Biochemist: The target is the CRISPR type III-B/RAMP module-associated protein Cmr5, from Chloroflexota.

Target sequence: MNPEHNLDYLAAQHAQAIVQSLKADPKKAENTLTKTLGVLQENGVYACFLYLYAREGETGESIVAKMLELFKSLQFPETPNASKKDEVLKYVAEKITADPPRLLLAKEALEQMLIYARYSAKAAQ

Starting minibinder: SERERRQRELLAEYARLKREKRAAAAAGDFERALELQRQQSRVFVQIAAVQLESDDPEKKQTARTMLEFARASGGGLFVDGDLEIGLEAARAYQ

Predicted structure:
């Protein structure tokens, strides 16, 4: 089986990248990831990106960067740079939310990635 | 359009199956949860098949990605992270 086409593999790979980028403070990482997963599950993908930019500062931007890398691995249309907040939010609205099958795939992949990242951050404590 | 209507119906069915799977898992009925996951995976493939009918190349690419993931998962999609999160999967990619 080709790992690059396995959603579980991609979610775990990007979850590790998140935890590595936040390894200076694994407790803060776990708290941020727990809240982010909650927003994704309750309010959806767009709300999740908005939450990270609005409430999570540099940690949030680091997580957004890995979320966009996951989208690239899913072969979604070209993703903007995570530092360009308004461009990312516009991208999510127009390329993800407006296309229900792509939104479904995005939500499933992000949920699995955040579940893995939360547990990996917890394990790193 | 008729394709869009079929998509909405399939997406609603997918969402229903996911909710029922979570409820079964929370109740400890893991045999039921696994059956619902298999049904959920079949609906995922149907959503992709309908999306392939689009004339939009970006939508077709999304459908191909979905089908590749369904094939690679051996008939089940990874959506059972809610049952037990396997640290082994995370460690296997370190």
């Amino acid at each position: 089986m080709n790992p690059e086409h396995n959603l579980d593999y991609l979610a775990a790979q990007h979850a590790q990248a998140i935890v590595q980028s936040l390894k200076a403070d694994p407790k803060k990482a776990e708290n941020t990831l727990t809240k982010t997963l909650g927003v994704l599950q309750e309010n959806g993908v767009y709300a999740c990106f908005l939450y990270l930019y609005a409430r999570e500062g540099e940690t949030g931007e680091s997580i957004v960067a890995k979320m966009l890398e996951l989208f690239k691995s899913l072969q979604f249309p070209e993703t903007p740079n995570a530092s360009k907040k308004d461009e990312v939010l516009k991208y999510v609205a127009e390329k993800i939310t407006a296309d229900p099958p792509r939104l479904l795939l995005a939500k499933e992949a992000l949920e699995q990635m955040l579940i893995y990242a939360r547990y990996s951050a917890k394990a790193a404590q | 359009s008729e394709r869009e209507r079929r998509q909405r119906e399939l997406l609603a069915e997918y969402a229903r199956l996911k909710r029922e799977k979570r409820a079964a898992a929370a109740a400890g009925d893991f045999e039921r949860a696994l059956e619902l996951q298999r049904q959920q995976s079949r609906v995922f493939v149907q959503i992709a098949a309908v999306q392939l009918e689009s004339d939009d190349p970006e939508k077709k690419q999304t459908a191909r990605t979905m089908l590749e993931f369904a094939r690679a998962s051996g008939g089940g999609l990874f959506v059972d992270g809610d049952l037990e999160i396997g640290l082994e999967a995370a460690r296997a990619y370190q």

All structures and binding effects here are computational predictions, not experimental measurements.

Suppose the binder gets T62W. What happens to binding?

Structural biologist: T62, in the binder's helix 3, hydrogen-bonds to target R102 and rests against it. Predicted binding decreases, so the starting design remains our reference. Tryptophan reaches target F76, P101, R102 and L105, but binder I47, Q51 and E58 lose their respective links to target P101, D99 and P77. The large ring probably makes room for itself at its neighbours' expense.

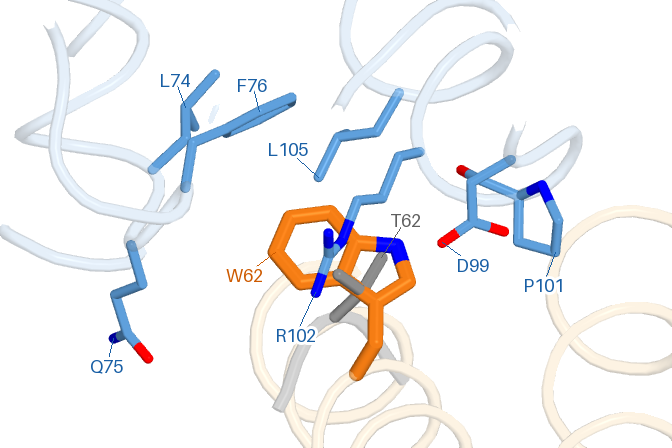
T62W, with the old side chain gray, the new one orange and target residues, including F76, P101, R102 and L105, blue. Each close-up shows one of several predicted models, with close polar atoms joined by dashes; the discussion ignores those that don't recur across predictions.

Biochemist: How does predicted affinity change with E68K?

Structural biologist: E68, in helix 3, only grazes target H5 and Q75. Predicted affinity holds steady. The pose shifts and lysine just brushes Q75, suggesting that this position is too loosely engaged for a charge reversal to matter.

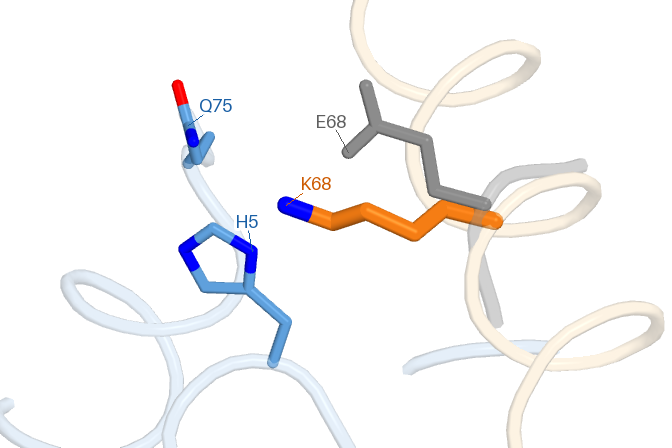
E68K beside target H5 and Q75.

Biochemist: Would F78L make the binder better?

Structural biologist: F78 sits in a binder loop, against target L7. Probably not; the prediction looks unchanged. Leucine hardly reaches L7, so that aromatic contact seems to contribute little.

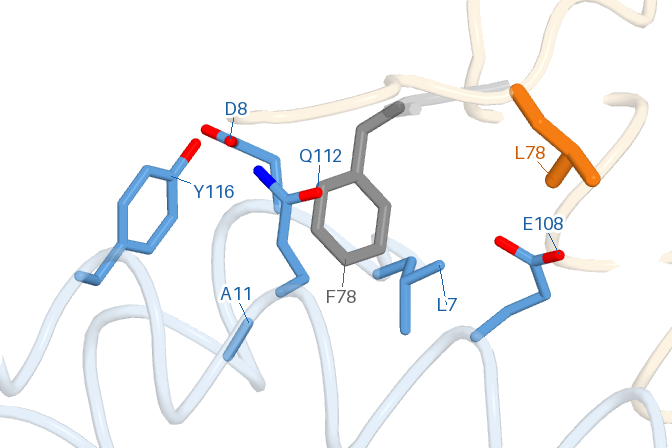
F78L with target residues including L7, E108 and Y116.

Biochemist: What happens to binding if we introduce A72F?

Structural biologist: A72, in helix 3, touches target M1. Modelled binding stays put. Phenylalanine finds no stable partner, and extra hydrophobic surface generally helps only when it can be buried.

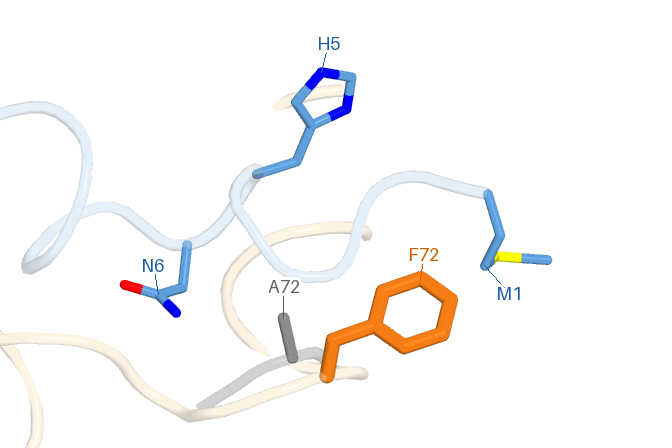
A72F near target M1, H5 and N6.

Biochemist: Describe the change in predicted affinity from T65Y.

Structural biologist: T65, in helix 3, lies against target L74 and L105 and hydrogen-bonds to the L74 backbone. Predicted affinity falls. Tyrosine touches target P3 and L74 but gives up the hydrogen bond and L105, while binder E58 leaves target P77. Threonine's short reach probably places its hydroxyl where tyrosine's cannot go.

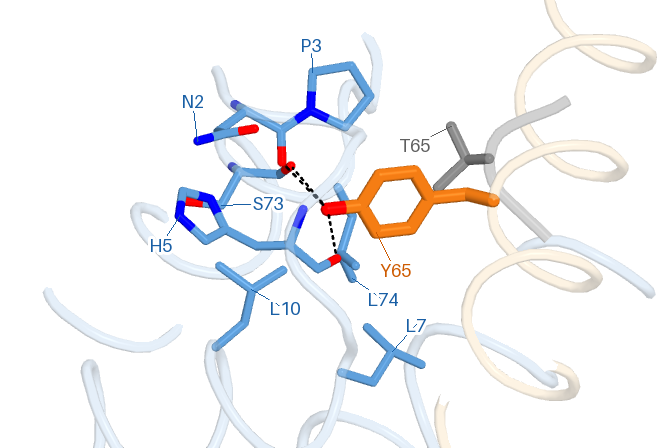
T65Y with target residues including P3 and L74.

Biochemist: Would F69T be an improvement?

Structural biologist: F69, in helix 3, contacts target H5, L7, L10, L74 and L105. Probably, yes; this mutant is predicted to bind better and becomes the reference. Threonine keeps only L7, while binder M66 gains target P101 and binder A72 gains target N6. Removing the ring may let the helix settle more comfortably, so a residue with many neighbours isn't necessarily a good fit.

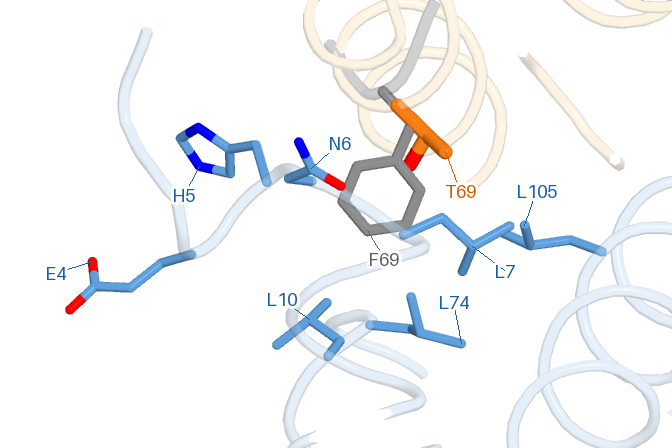
F69T with target residues including H5, L7, L10, L74 and L105.

Biochemist: On that background, what does E68N do to binding?

Structural biologist: Binder E68 now leans on target H5. Predicted binding stays where it is. Asparagine keeps that contact, again suggesting that the negative charge is dispensable.

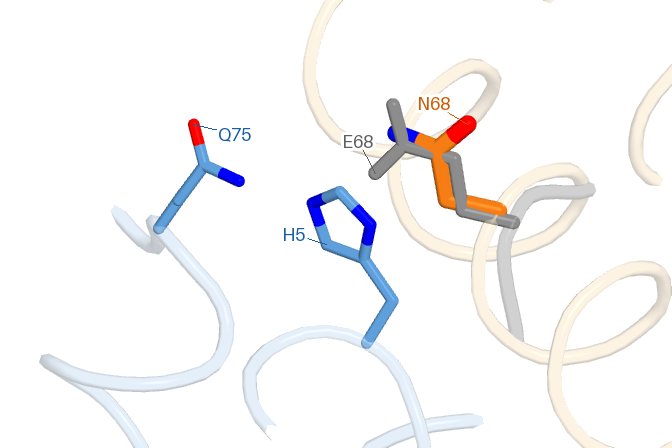
E68N beside target H5 and Q75.

Biochemist: How does predicted affinity respond to F44W?

Structural biologist: F44, in helix 2, sits against target L104. Predicted affinity rises, and F44W joins F69T in the reference. Tryptophan keeps L104 and extends to target L105 and E108, although binder M66 loses target P101. The broader ring probably covers this leucine patch more fully.

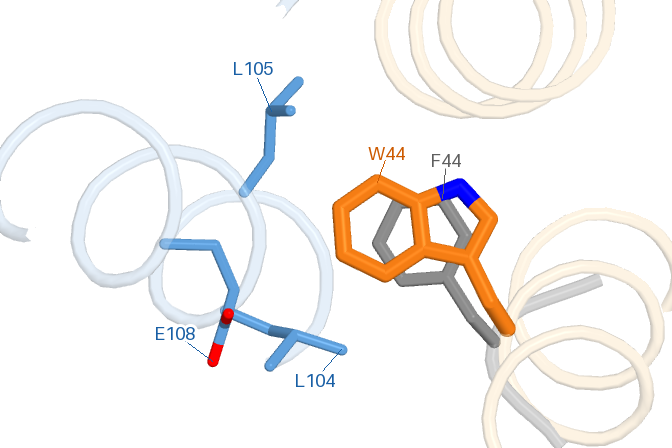
F44W with target L104, L105 and E108.

Biochemist: Would R22V/K59T make the binder better?

Structural biologist: R22, in helix 1, forms a salt bridge with target E111, and K59, in helix 3, touches target D99. Probably not; the prediction looks far worse. Valine has no lasting contact, threonine only skims target D99 and R102, and binder K18 loses its packing against target E108. Removing positive charges beside acidic residues is a plausible cause, though I can't separate the two mutations.

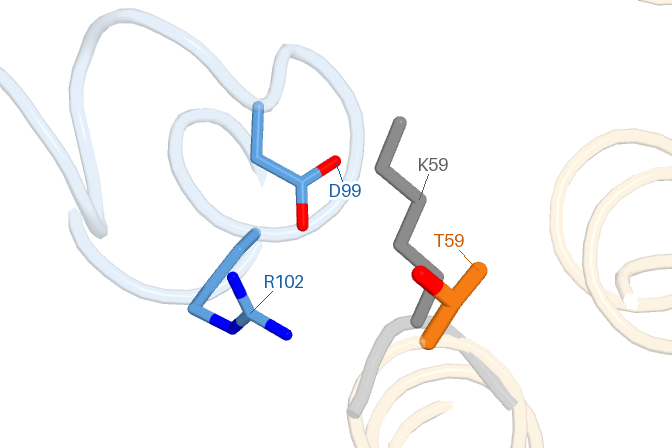
K59T near target D99 and R102.

Biochemist: Suppose we introduce Q7Y/R22L. What happens?

Structural biologist: Both are in helix 1, where Q7 touches target P101 and R22 pairs with target E111. Predicted binding decreases sharply. Tyrosine keeps P101, but the salt bridge disappears and binder L11 loses target P100. Both mutants lacking R22 fare badly, which points to that bridge, although neither changes R22 alone.

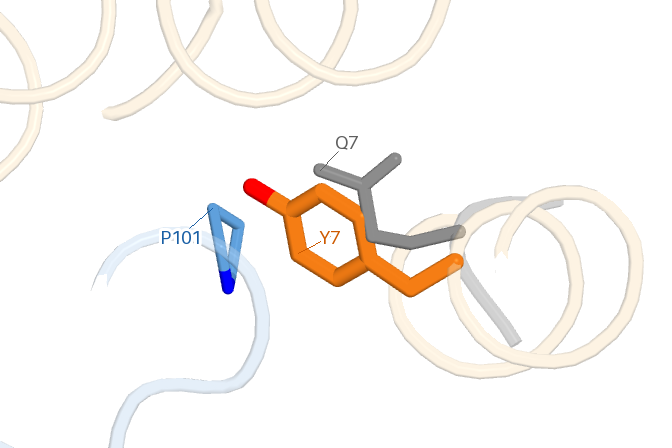
Q7Y beside target P101.

Biochemist: What is the change in predicted affinity with A92R?

Structural biologist: A92 lies in a loop near the binder's C-terminus, with no consistent target contact. Predicted affinity holds level. Arginine finds no partner either, and binder Q7 slips off target P101 at no evident cost.

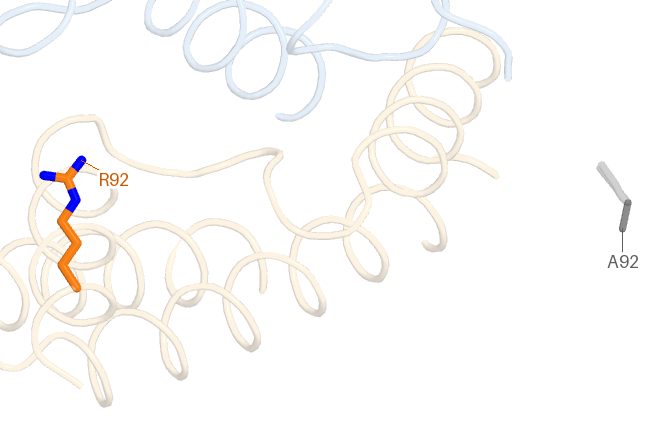
A92R, with the old binder laid onto the new pose and no target residue close enough to draw.

Biochemist: Would Q37K help?

Structural biologist: Q37, in helix 2, doesn't engage the target. Probably not; predicted binding looks the same. Lysine is equally unengaged, so the added charge presumably has nothing to pair with.

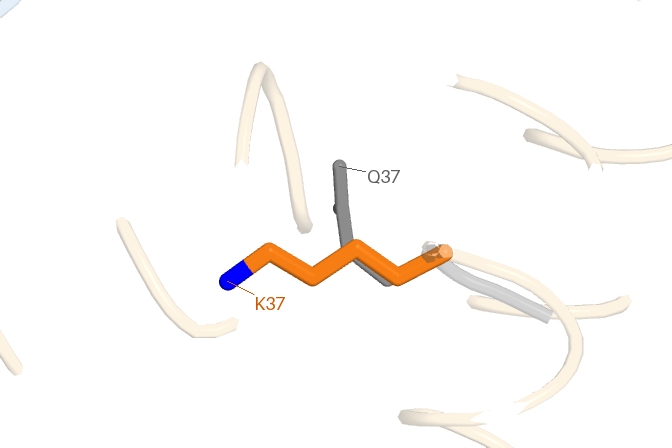
Q37K, with no target residue near enough to show.

Biochemist: What happens to binding with K59L/A72L?

Structural biologist: In helix 3, K59 touches target D99, while A72 now contacts target H5 and N6, with a backbone hydrogen bond to N6. Computed binding decreases. The leucines keep D99 and N6, but the H5 contact goes and binder E58 loses target P77. Placing a greasy side chain beside aspartate may be the cost, though either mutation could be responsible.

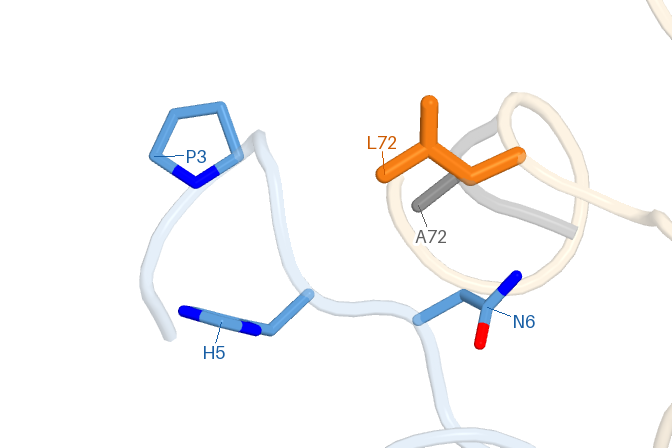
A72L near target P3, H5 and N6.

Biochemist: Describe the effect of Q61T on predicted affinity.

Structural biologist: Q61, in helix 3, rests on target Q75. Predicted affinity holds steady. Threonine scarcely reaches Q75, and binder M66 regains target P101. The glutamine's contact appears to be a minor one.

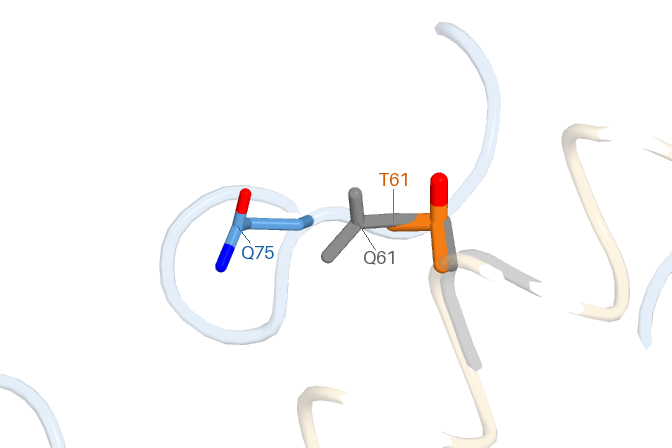
Q61T beside target Q75.

Biochemist: Would Q61H/E68H improve the binder?

Structural biologist: These helix 3 residues touch target Q75 and H5, respectively. Probably not; it looks worse in the prediction. Binder H61 adds hydrogen bonds to Q75, and binder H68 keeps H5. However, binder T65 loses its hydrogen bond and packing with target L74, and binder E58 leaves target P77. Those losses may outweigh the new bonds, but I can't assign them to one histidine.

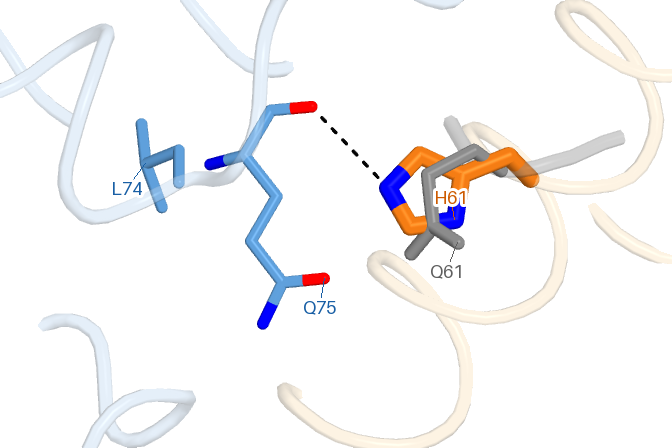
Q61H with target L74 and Q75.

Biochemist: If we introduce L11R, what happens to binding?

Structural biologist: L11, in helix 1, nestles against target P100 and L104. Predicted binding drops steeply. Arginine keeps only P100, and binder Q7 loses target P101. This nonpolar patch probably suits a compact hydrophobic side chain much better than a long, charged one.

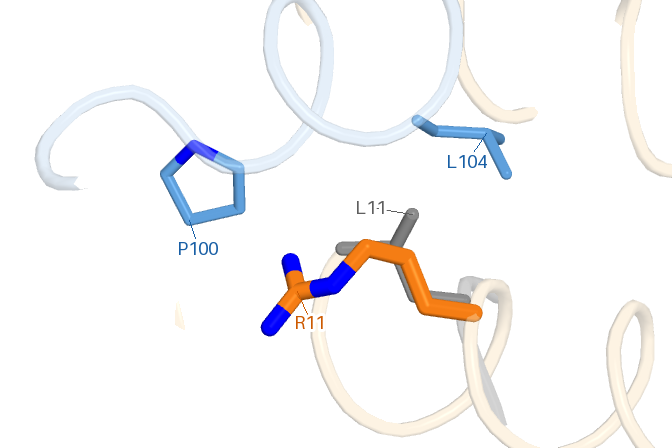
L11R with target P100 and L104.

Biochemist: How does predicted affinity change with R38K/Q51H?

Structural biologist: Both are in helix 2. R38 has no regular target partner, while Q51 hydrogen-bonds to target D99 and touches target P101. Predicted affinity rises, and both mutations enter the reference. Lysine stays unengaged, histidine keeps both interactions, and binder M66 regains P101. A rigid ring might hold that geometry better, but the contacts barely explain the gain and neither mutation is tested alone.

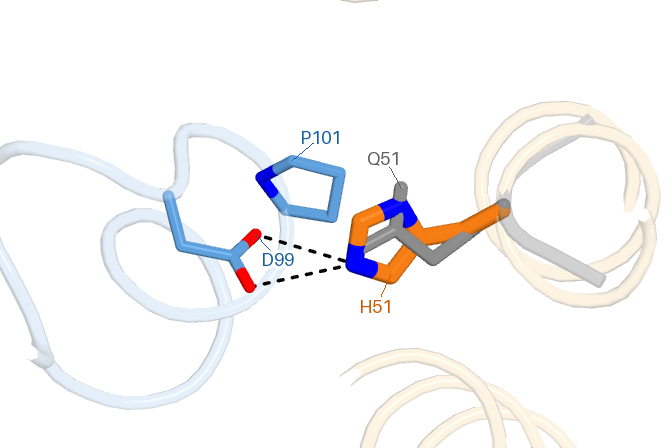
Q51H with target D99 and P101.

Biochemist: Would T62W/T69S make it better?

Structural biologist: In helix 3, T62 hydrogen-bonds to target R102 and T69 touches target L7. Probably not; predicted binding looks far worse. No reliable pose emerges, so I can't describe new contacts. T62W is a suspect because it is unfavorable alone in the starting design, but T69S may contribute.

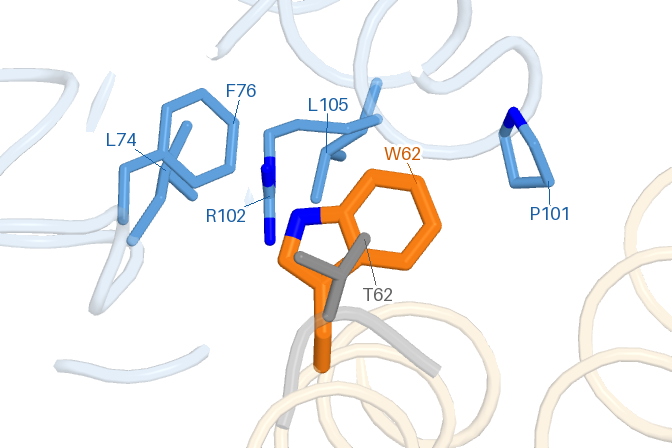
T62W with target L74, F76, P101, R102 and L105.

Biochemist: And what happens to binding with L11E?

Structural biologist: Binder L11 still lies against target P100 and L104. Predicted binding decreases greatly. Glutamate only grazes P100, and binder I47, H51 and E58 lose their respective links to target P101, D99 and P77. E58 gains a salt bridge with target R102, but binder D56 comes close to the like charge of target D99. Since both charges fare badly at position 11, lost hydrophobic packing is the likely cause.

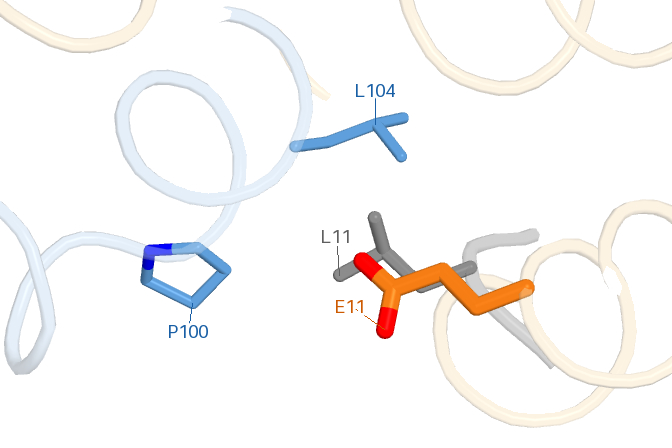
L11E with target P100 and L104.

Biochemist: Which design comes out best overall?

Structural biologist: The one carrying R38K/F44W/Q51H/F69T. It is predicted to bind far better than the starting design, and its interface is modelled with confidence.

Its sequence is: SERERRQRELLAEYARLKREKRAAAAAGDFERALELQKQQSRVWVQIAAVHLESDDPEKKQTARTMLETARASGGGLFVDGDLEIGLEAARAYQ

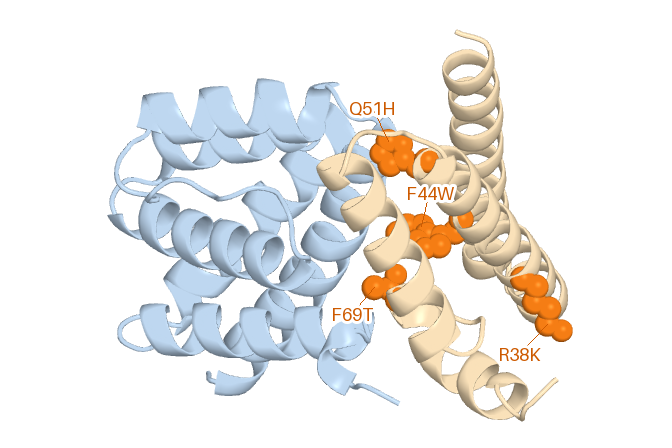
The final complex, with the target pale blue, the binder pale orange and the side chains changed by R38K/F44W/Q51H/F69T as orange spheres.

Biochemist: So what does this target want from a binder?

Structural biologist: The predictions favor hydrophobic cover over target P100, P101, L104 and L105, supplied by binder L11, W44, I47 and M66. Single mutations give the clearest support for leucine at 11 and for tryptophan over phenylalanine at 44.

Around that core they favor matched polar partners. Binder K18 and R22 offer positive charge to the acidic patch of target E108 and E111, and binder Y14 hydrogen-bonds to E108. Binder H51 bonds to target D99, while binder E58 pairs with target K95 and touches target P77, a contact missing in several poorer mutants. These roles are less certain, because they rest on paired mutations or on modelled contacts alone.

Along helix 3, the predictions favor small side chains: threonine at 62 and 65 for hydrogen bonds to target R102 and the L74 backbone, and threonine at 69 beside target L7. The single substitutions at binder positions 37, 61, 68, 72, 78 and 92 make little difference. What the predictions advise against is charge at 11, large aromatic rings at 62, 65 or 69, and probably removing the positive charge at 22 or, less clearly, 59.